A cysteine on a strand, next to a helix bearing acidic and hydrophobic side chains, marked the binding site on the target, a DUF3786 domain-containing protein from an unclassified Nitrospira. The binder was a 66-residue miniprotein. All structures were predicted, and every change in binding came from a model's assessment of them, not from measurement.

Target sequence, possibly one domain of the protein: MSSPSQPPFRHLRSKIQEWNAGDLLQTGEQSCQRFRQVAPLHLAPIVTALQEVLQAEGLRATIHDMSDERRHLSLLIEPFDIAITFGPDETPHCFQMSACRRANPENECKALISYQDLELDLGHVMEIIEDVVLRILGPRRASC

Starting binder: SERIRPLFFSRQGGVLRMLVRVEHGGRKFKVEAELKDDKIRMEYDPDAPVDEEIRRRIAEMVRRFQ

Each trial was compared with the parent sequence, meaning the best design up to that point.

The first trial changed Phe9 to Glu in the binder's first strand, where the phenylalanine lay against target Lys110 and shared a backbone hydrogen bond with it. The variant ranked worse and could not be placed reliably on the target. Glutamate might have paired with the lysine, but a ring covering its aliphatic stem was apparently more useful.

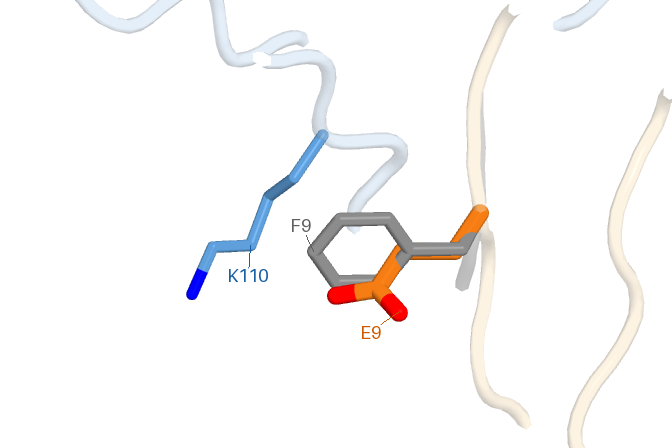
Phe9 to Glu beside Lys110, with the old side chain gray, the new one orange and target residues blue. The close-ups each come from a single predicted structure, whose polar contacts are dashed; the text counts only contacts that most of the models share.

Next came Gln12 to Arg, at a first-strand position hydrogen-bonded to Asn107 in a target loop. Computed binding went down, and the binding mode became uncertain. A longer, charged side chain may have been a poor substitute for the pairing of neutral amides.

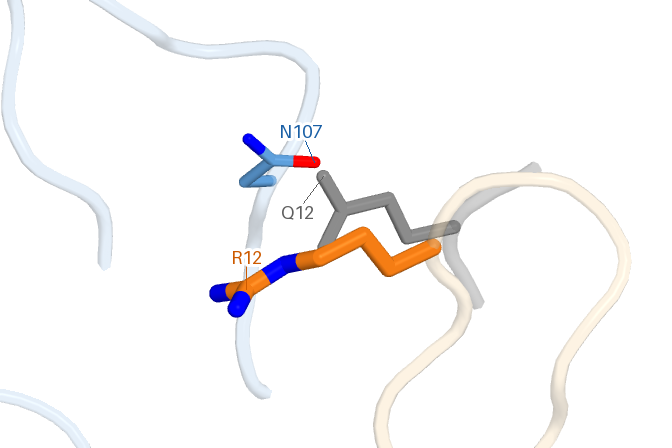
Gln12 to Arg, with target Asn107.

Glu32 to Arg reversed a charge in the binder's third strand, at a residue with no consistent target contact. The replacement was predicted to be severely damaging, and no dependable complex emerged. The contacts did not explain this.

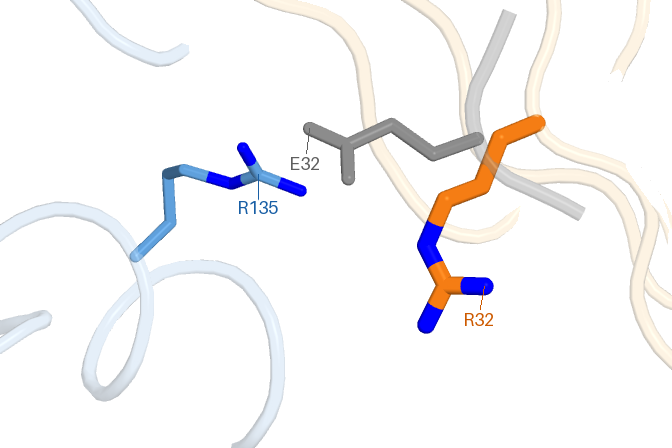
Glu32 to Arg, with target Arg135.

Phe8 to Leu altered a first-strand residue that nestled against target Cys109, Asp131, Val132 and Arg135. This variant was far inferior by the score and had no well-defined placement. Leucine kept the hydrophobicity but probably lacked the reach and flat face to bridge the target's strand and helix.

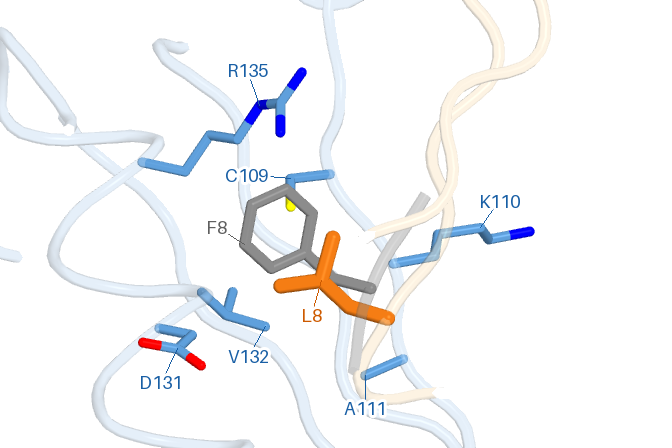
Phe8 to Leu among target Cys109, Lys110, Ala111, Asp131, Val132 and Arg135.

The fifth trial combined Phe8 to Tyr with Phe9 to Tyr, at the ring beside target Cys109 and the ring on Lys110. The modelled interaction got stronger, and this became the parent sequence. Both tyrosines kept their predecessors' contacts, including the backbone bond to Lys110. Hydroxyls may have suited the polar surroundings, but no new contact accounted for the gain, and neither replacement could be credited alone.

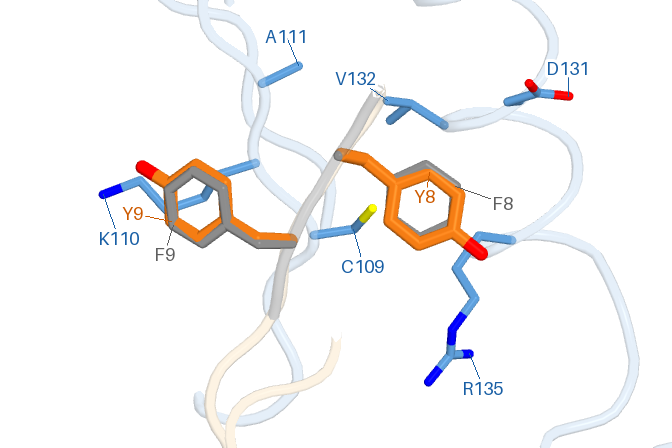
Phe8 to Tyr and Phe9 to Tyr, with target Cys109, Lys110, Ala111, Asp131, Val132 and Arg135.

Lys30 to Glu involved a third-strand lysine that formed salt bridges with Glu127 and Asp131 on the target helix. Computed binding fell steeply, leaving no credible arrangement of the two chains. A carboxylate facing those acids would be expected to turn attraction into repulsion.

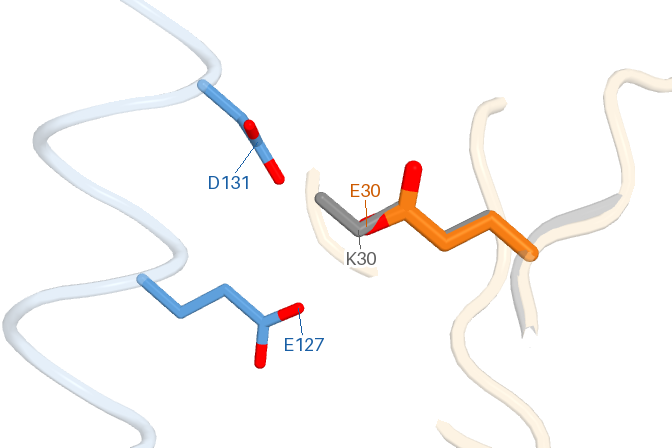
Lys30 to Glu, overlaid on the earlier design's pose, with target Glu127 and Asp131.

Pro6 to Glu followed, at a first-strand residue that only grazed target His124 and Ile128. It ranked far worse, with the binder's position unresolved. Such light contacts did not account for the loss. Proline may have shaped the strand, or the added acid may have been unwelcome near an acidic surface.

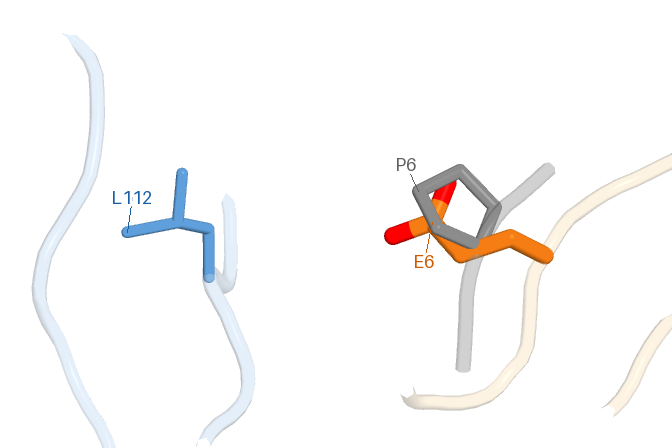
Pro6 to Glu, with target Leu112.

In the binder's helix, Phe65 to Leu shrank a side chain that brushed target Leu112. The result was inferior by the score. Leu65 made no lasting target contact, although binder Ser10 now rested on Cys109. The larger ring probably helped by reaching Leu112 or by supporting the binder's fold.

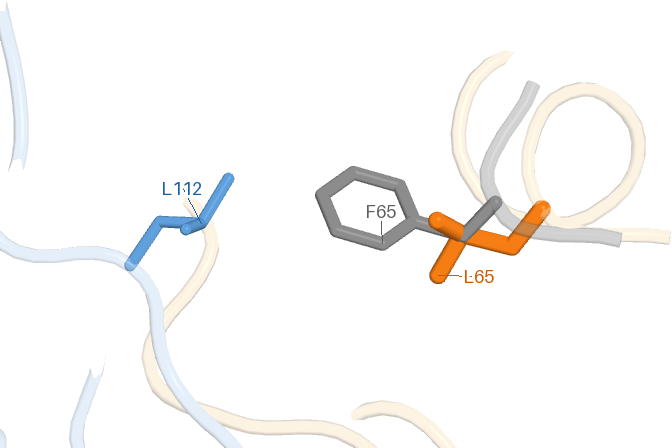
Phe65 to Leu, with target Leu112.

Tyr8 to Asp replaced the ring lying among target Cys109, Asp131, Val132 and Arg135. The modelled interaction became much weaker, and the model settled on no clear complex. Aspartate presumably left the space unfilled while bringing negative charge close to Asp131.

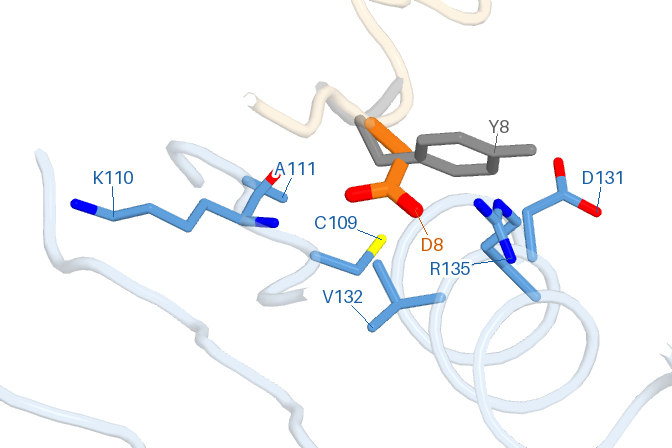
Tyr8 to Asp, overlaid on the earlier design's pose, with target Cys109, Lys110, Ala111, Asp131, Val132 and Arg135.

The tenth trial was Arg5 to Glu. This first-strand arginine formed salt bridges with target Asp117 and Asp121 and leaned on His124. The prediction was one of heavy damage, with no trustworthy binding mode. The aspartates most likely repelled the new acid.

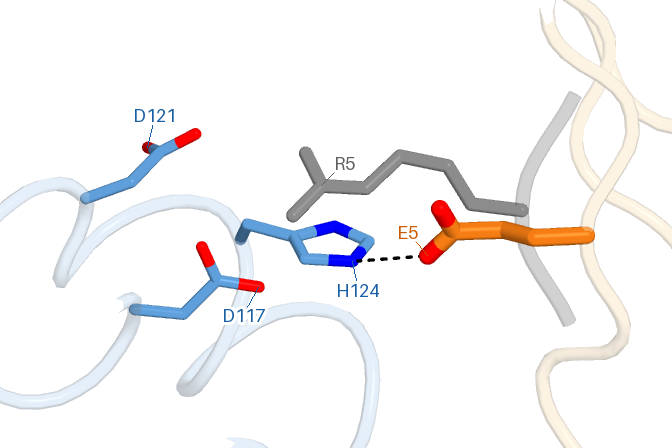
Arg5 to Glu, overlaid with target Asp117, Asp121 and His124 in view.

Further along that strand, Leu7 to Arg changed a residue resting against target Glu127. Computed binding dropped sharply, and the docking became uncertain. Although the neighbor was acidic, the position seemed to need compact nonpolar packing, and arginine may have crowded the binder's own Arg21 and Lys30.

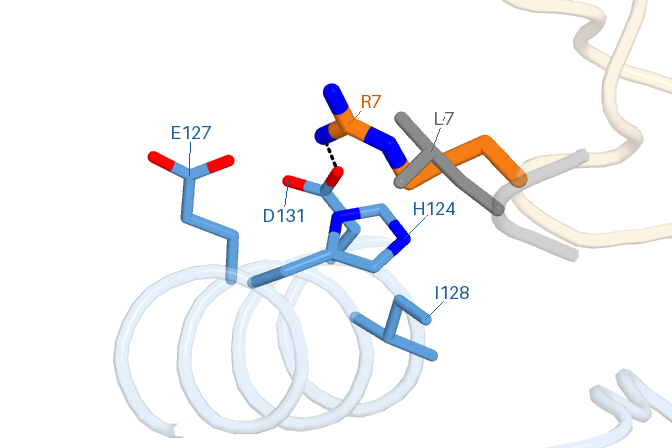
Leu7 to Arg, with target His124, Glu127, Ile128 and Asp131.

In the second strand, Arg21 to Lys exchanged a residue that packed against target Glu127 and formed a salt bridge with it. The replacement was predicted to be advantageous and entered the parent sequence. Lys21 preserved both interactions and added a hydrogen bond to His124. Its smaller charged tip may have fitted better between those target residues.

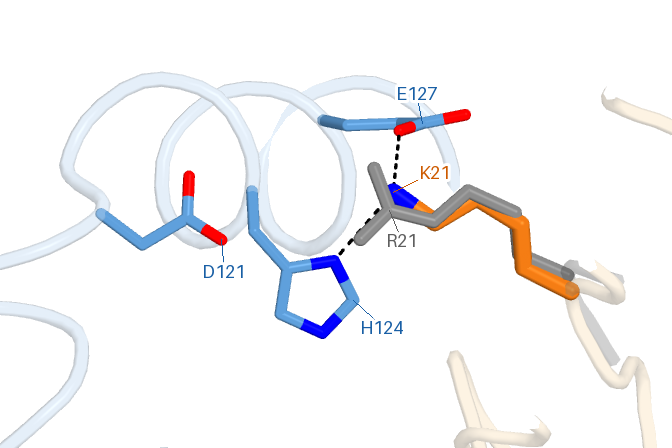
Arg21 to Lys, with target Asp121, His124 and Glu127.

Lys21 to Asn then shortened and neutralized the side chain engaging target His124 and Glu127. This ranked worse. Asn21 kept only a hydrogen bond to Glu127, while binder Leu7 gained packing on Ile128 and binder Lys28 a salt bridge with Glu127. Those gains apparently could not make up for the lost reach and charge.

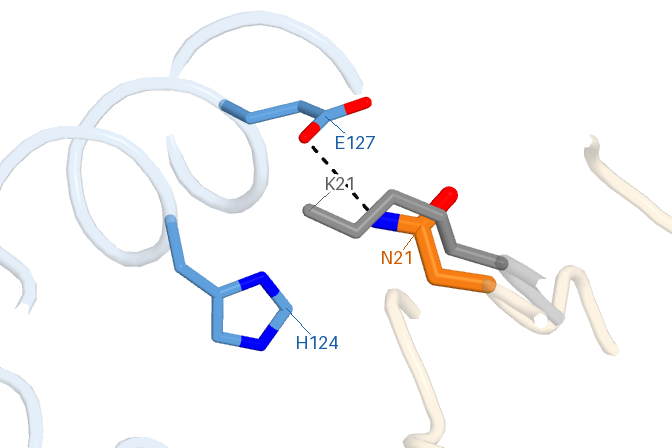
Lys21 to Asn, with target His124 and Glu127.

The fourteenth trial paired Tyr8 to Met, at the ring beside target Cys109 and Val132, with Lys21 to Arg, at the partner of His124 and Glu127. The pair proved far inferior by the score and gave no reliable complex. An earlier parent sequence differing from this variant only by having Tyr8 had docked well, so the flexible, nonaromatic methionine was the likelier main cause.

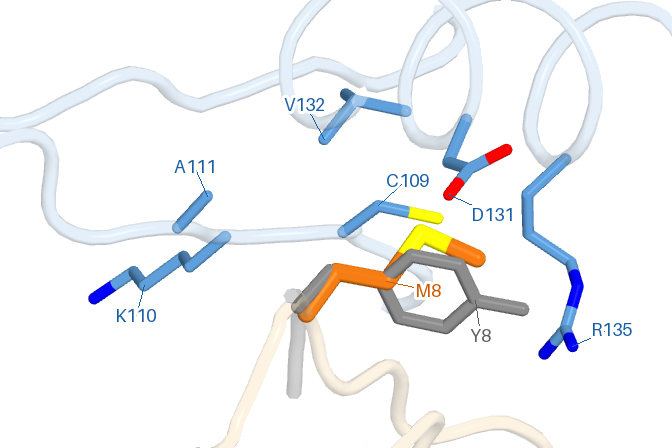
Tyr8 to Met, with target Cys109, Lys110, Ala111, Asp131, Val132 and Arg135.

Arg5 to Leu removed a charge that, in this parent sequence, paired with target Asp121 while the side chain lay on His124. The modelled interaction got weaker. Leu5 still packed on His124 but had no salt bridge, suggesting that packing supplied only part of arginine's contribution.

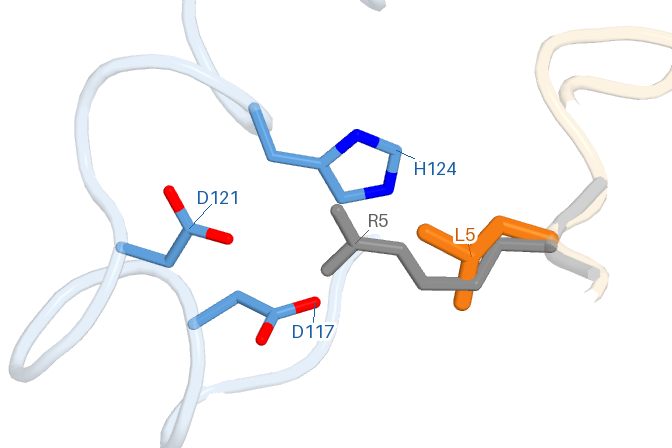
Arg5 to Leu, with target Asp117, Asp121 and His124.

Arg5 to Glu was tried again, now with Lys21 present, at the same contact with target Asp121 and His124. It ranked far worse, and the binder had no convincing placement. The larger loss than with leucine was consistent with repulsion adding to the cost of a missing salt bridge.

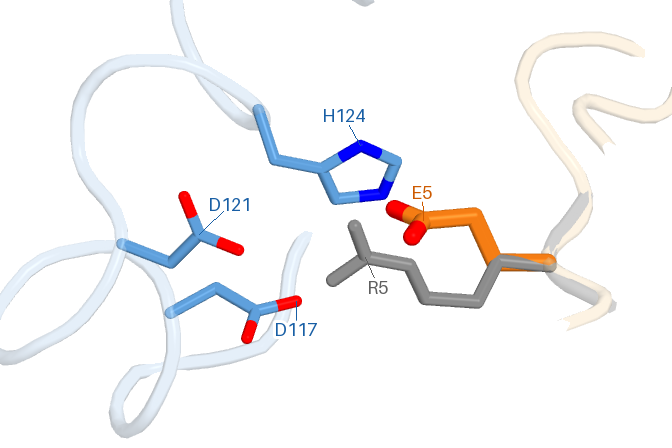
Arg5 to Glu, overlaid on the earlier design's pose, with target Asp117, Asp121 and His124.

Ser10 to Gln lengthened a first-strand residue that made only glancing contact with target Glu108. Computed binding went up, and the replacement was kept. Gln10 hydrogen-bonded to the Asn107 backbone and to Arg135, and packed against Cys109 and Arg135. Binder Arg5 also gained a hydrogen bond to His124. Glutamine probably succeeded by spanning a gap between the target's loop and helix that serine was too short to cross.

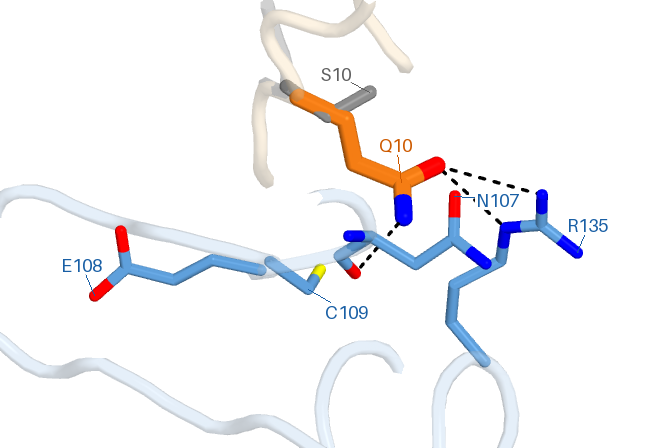
Ser10 to Gln, with target Asn107, Glu108, Cys109 and Arg135.

That variant was the best overall, carrying Phe8 to Tyr, Phe9 to Tyr, Ser10 to Gln and Arg21 to Lys. It ranked far better than the starting binder, and its interface was predicted with confidence.

Final binder: SERIRPLYYQRQGGVLRMLVKVEHGGRKFKVEAELKDDKIRMEYDPDAPVDEEIRRRIAEMVRRFQ

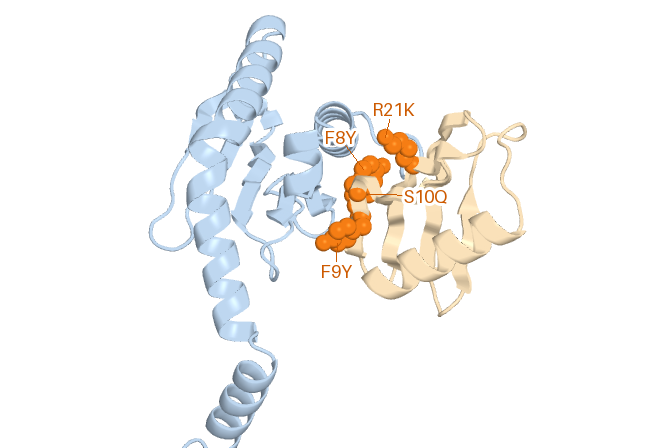
The final complex, with the target pale blue, the binder pale orange and side chains that differ from the start as orange spheres.

For this target, the predictions favored a binder strand that hydrogen-bonded to the Lys110 backbone and presented aromatic rings, at position 8 against Cys109 and Val132 and at position 9 over Lys110, with the tyrosine pair preferred. They favored neutral amides at positions 10 and 12 for the Asn107 loop, with Gln10 also reaching Arg135. The target's acidic face called for positive side chains: Arg5 for Asp117 and Asp121, Lys21 for Glu127 and neighboring His124, and Lys30 for Glu127 and Asp131. Pro6, Leu7, Glu32 and Phe65 each fared better than the one alternative tried. The changes to avoid, by these predictions, were acids at positions 5, 6, 8, 9 and 30, loss of the ring at 8, neutral residues at 5 and 21, and arginine at 7, 12 or 32.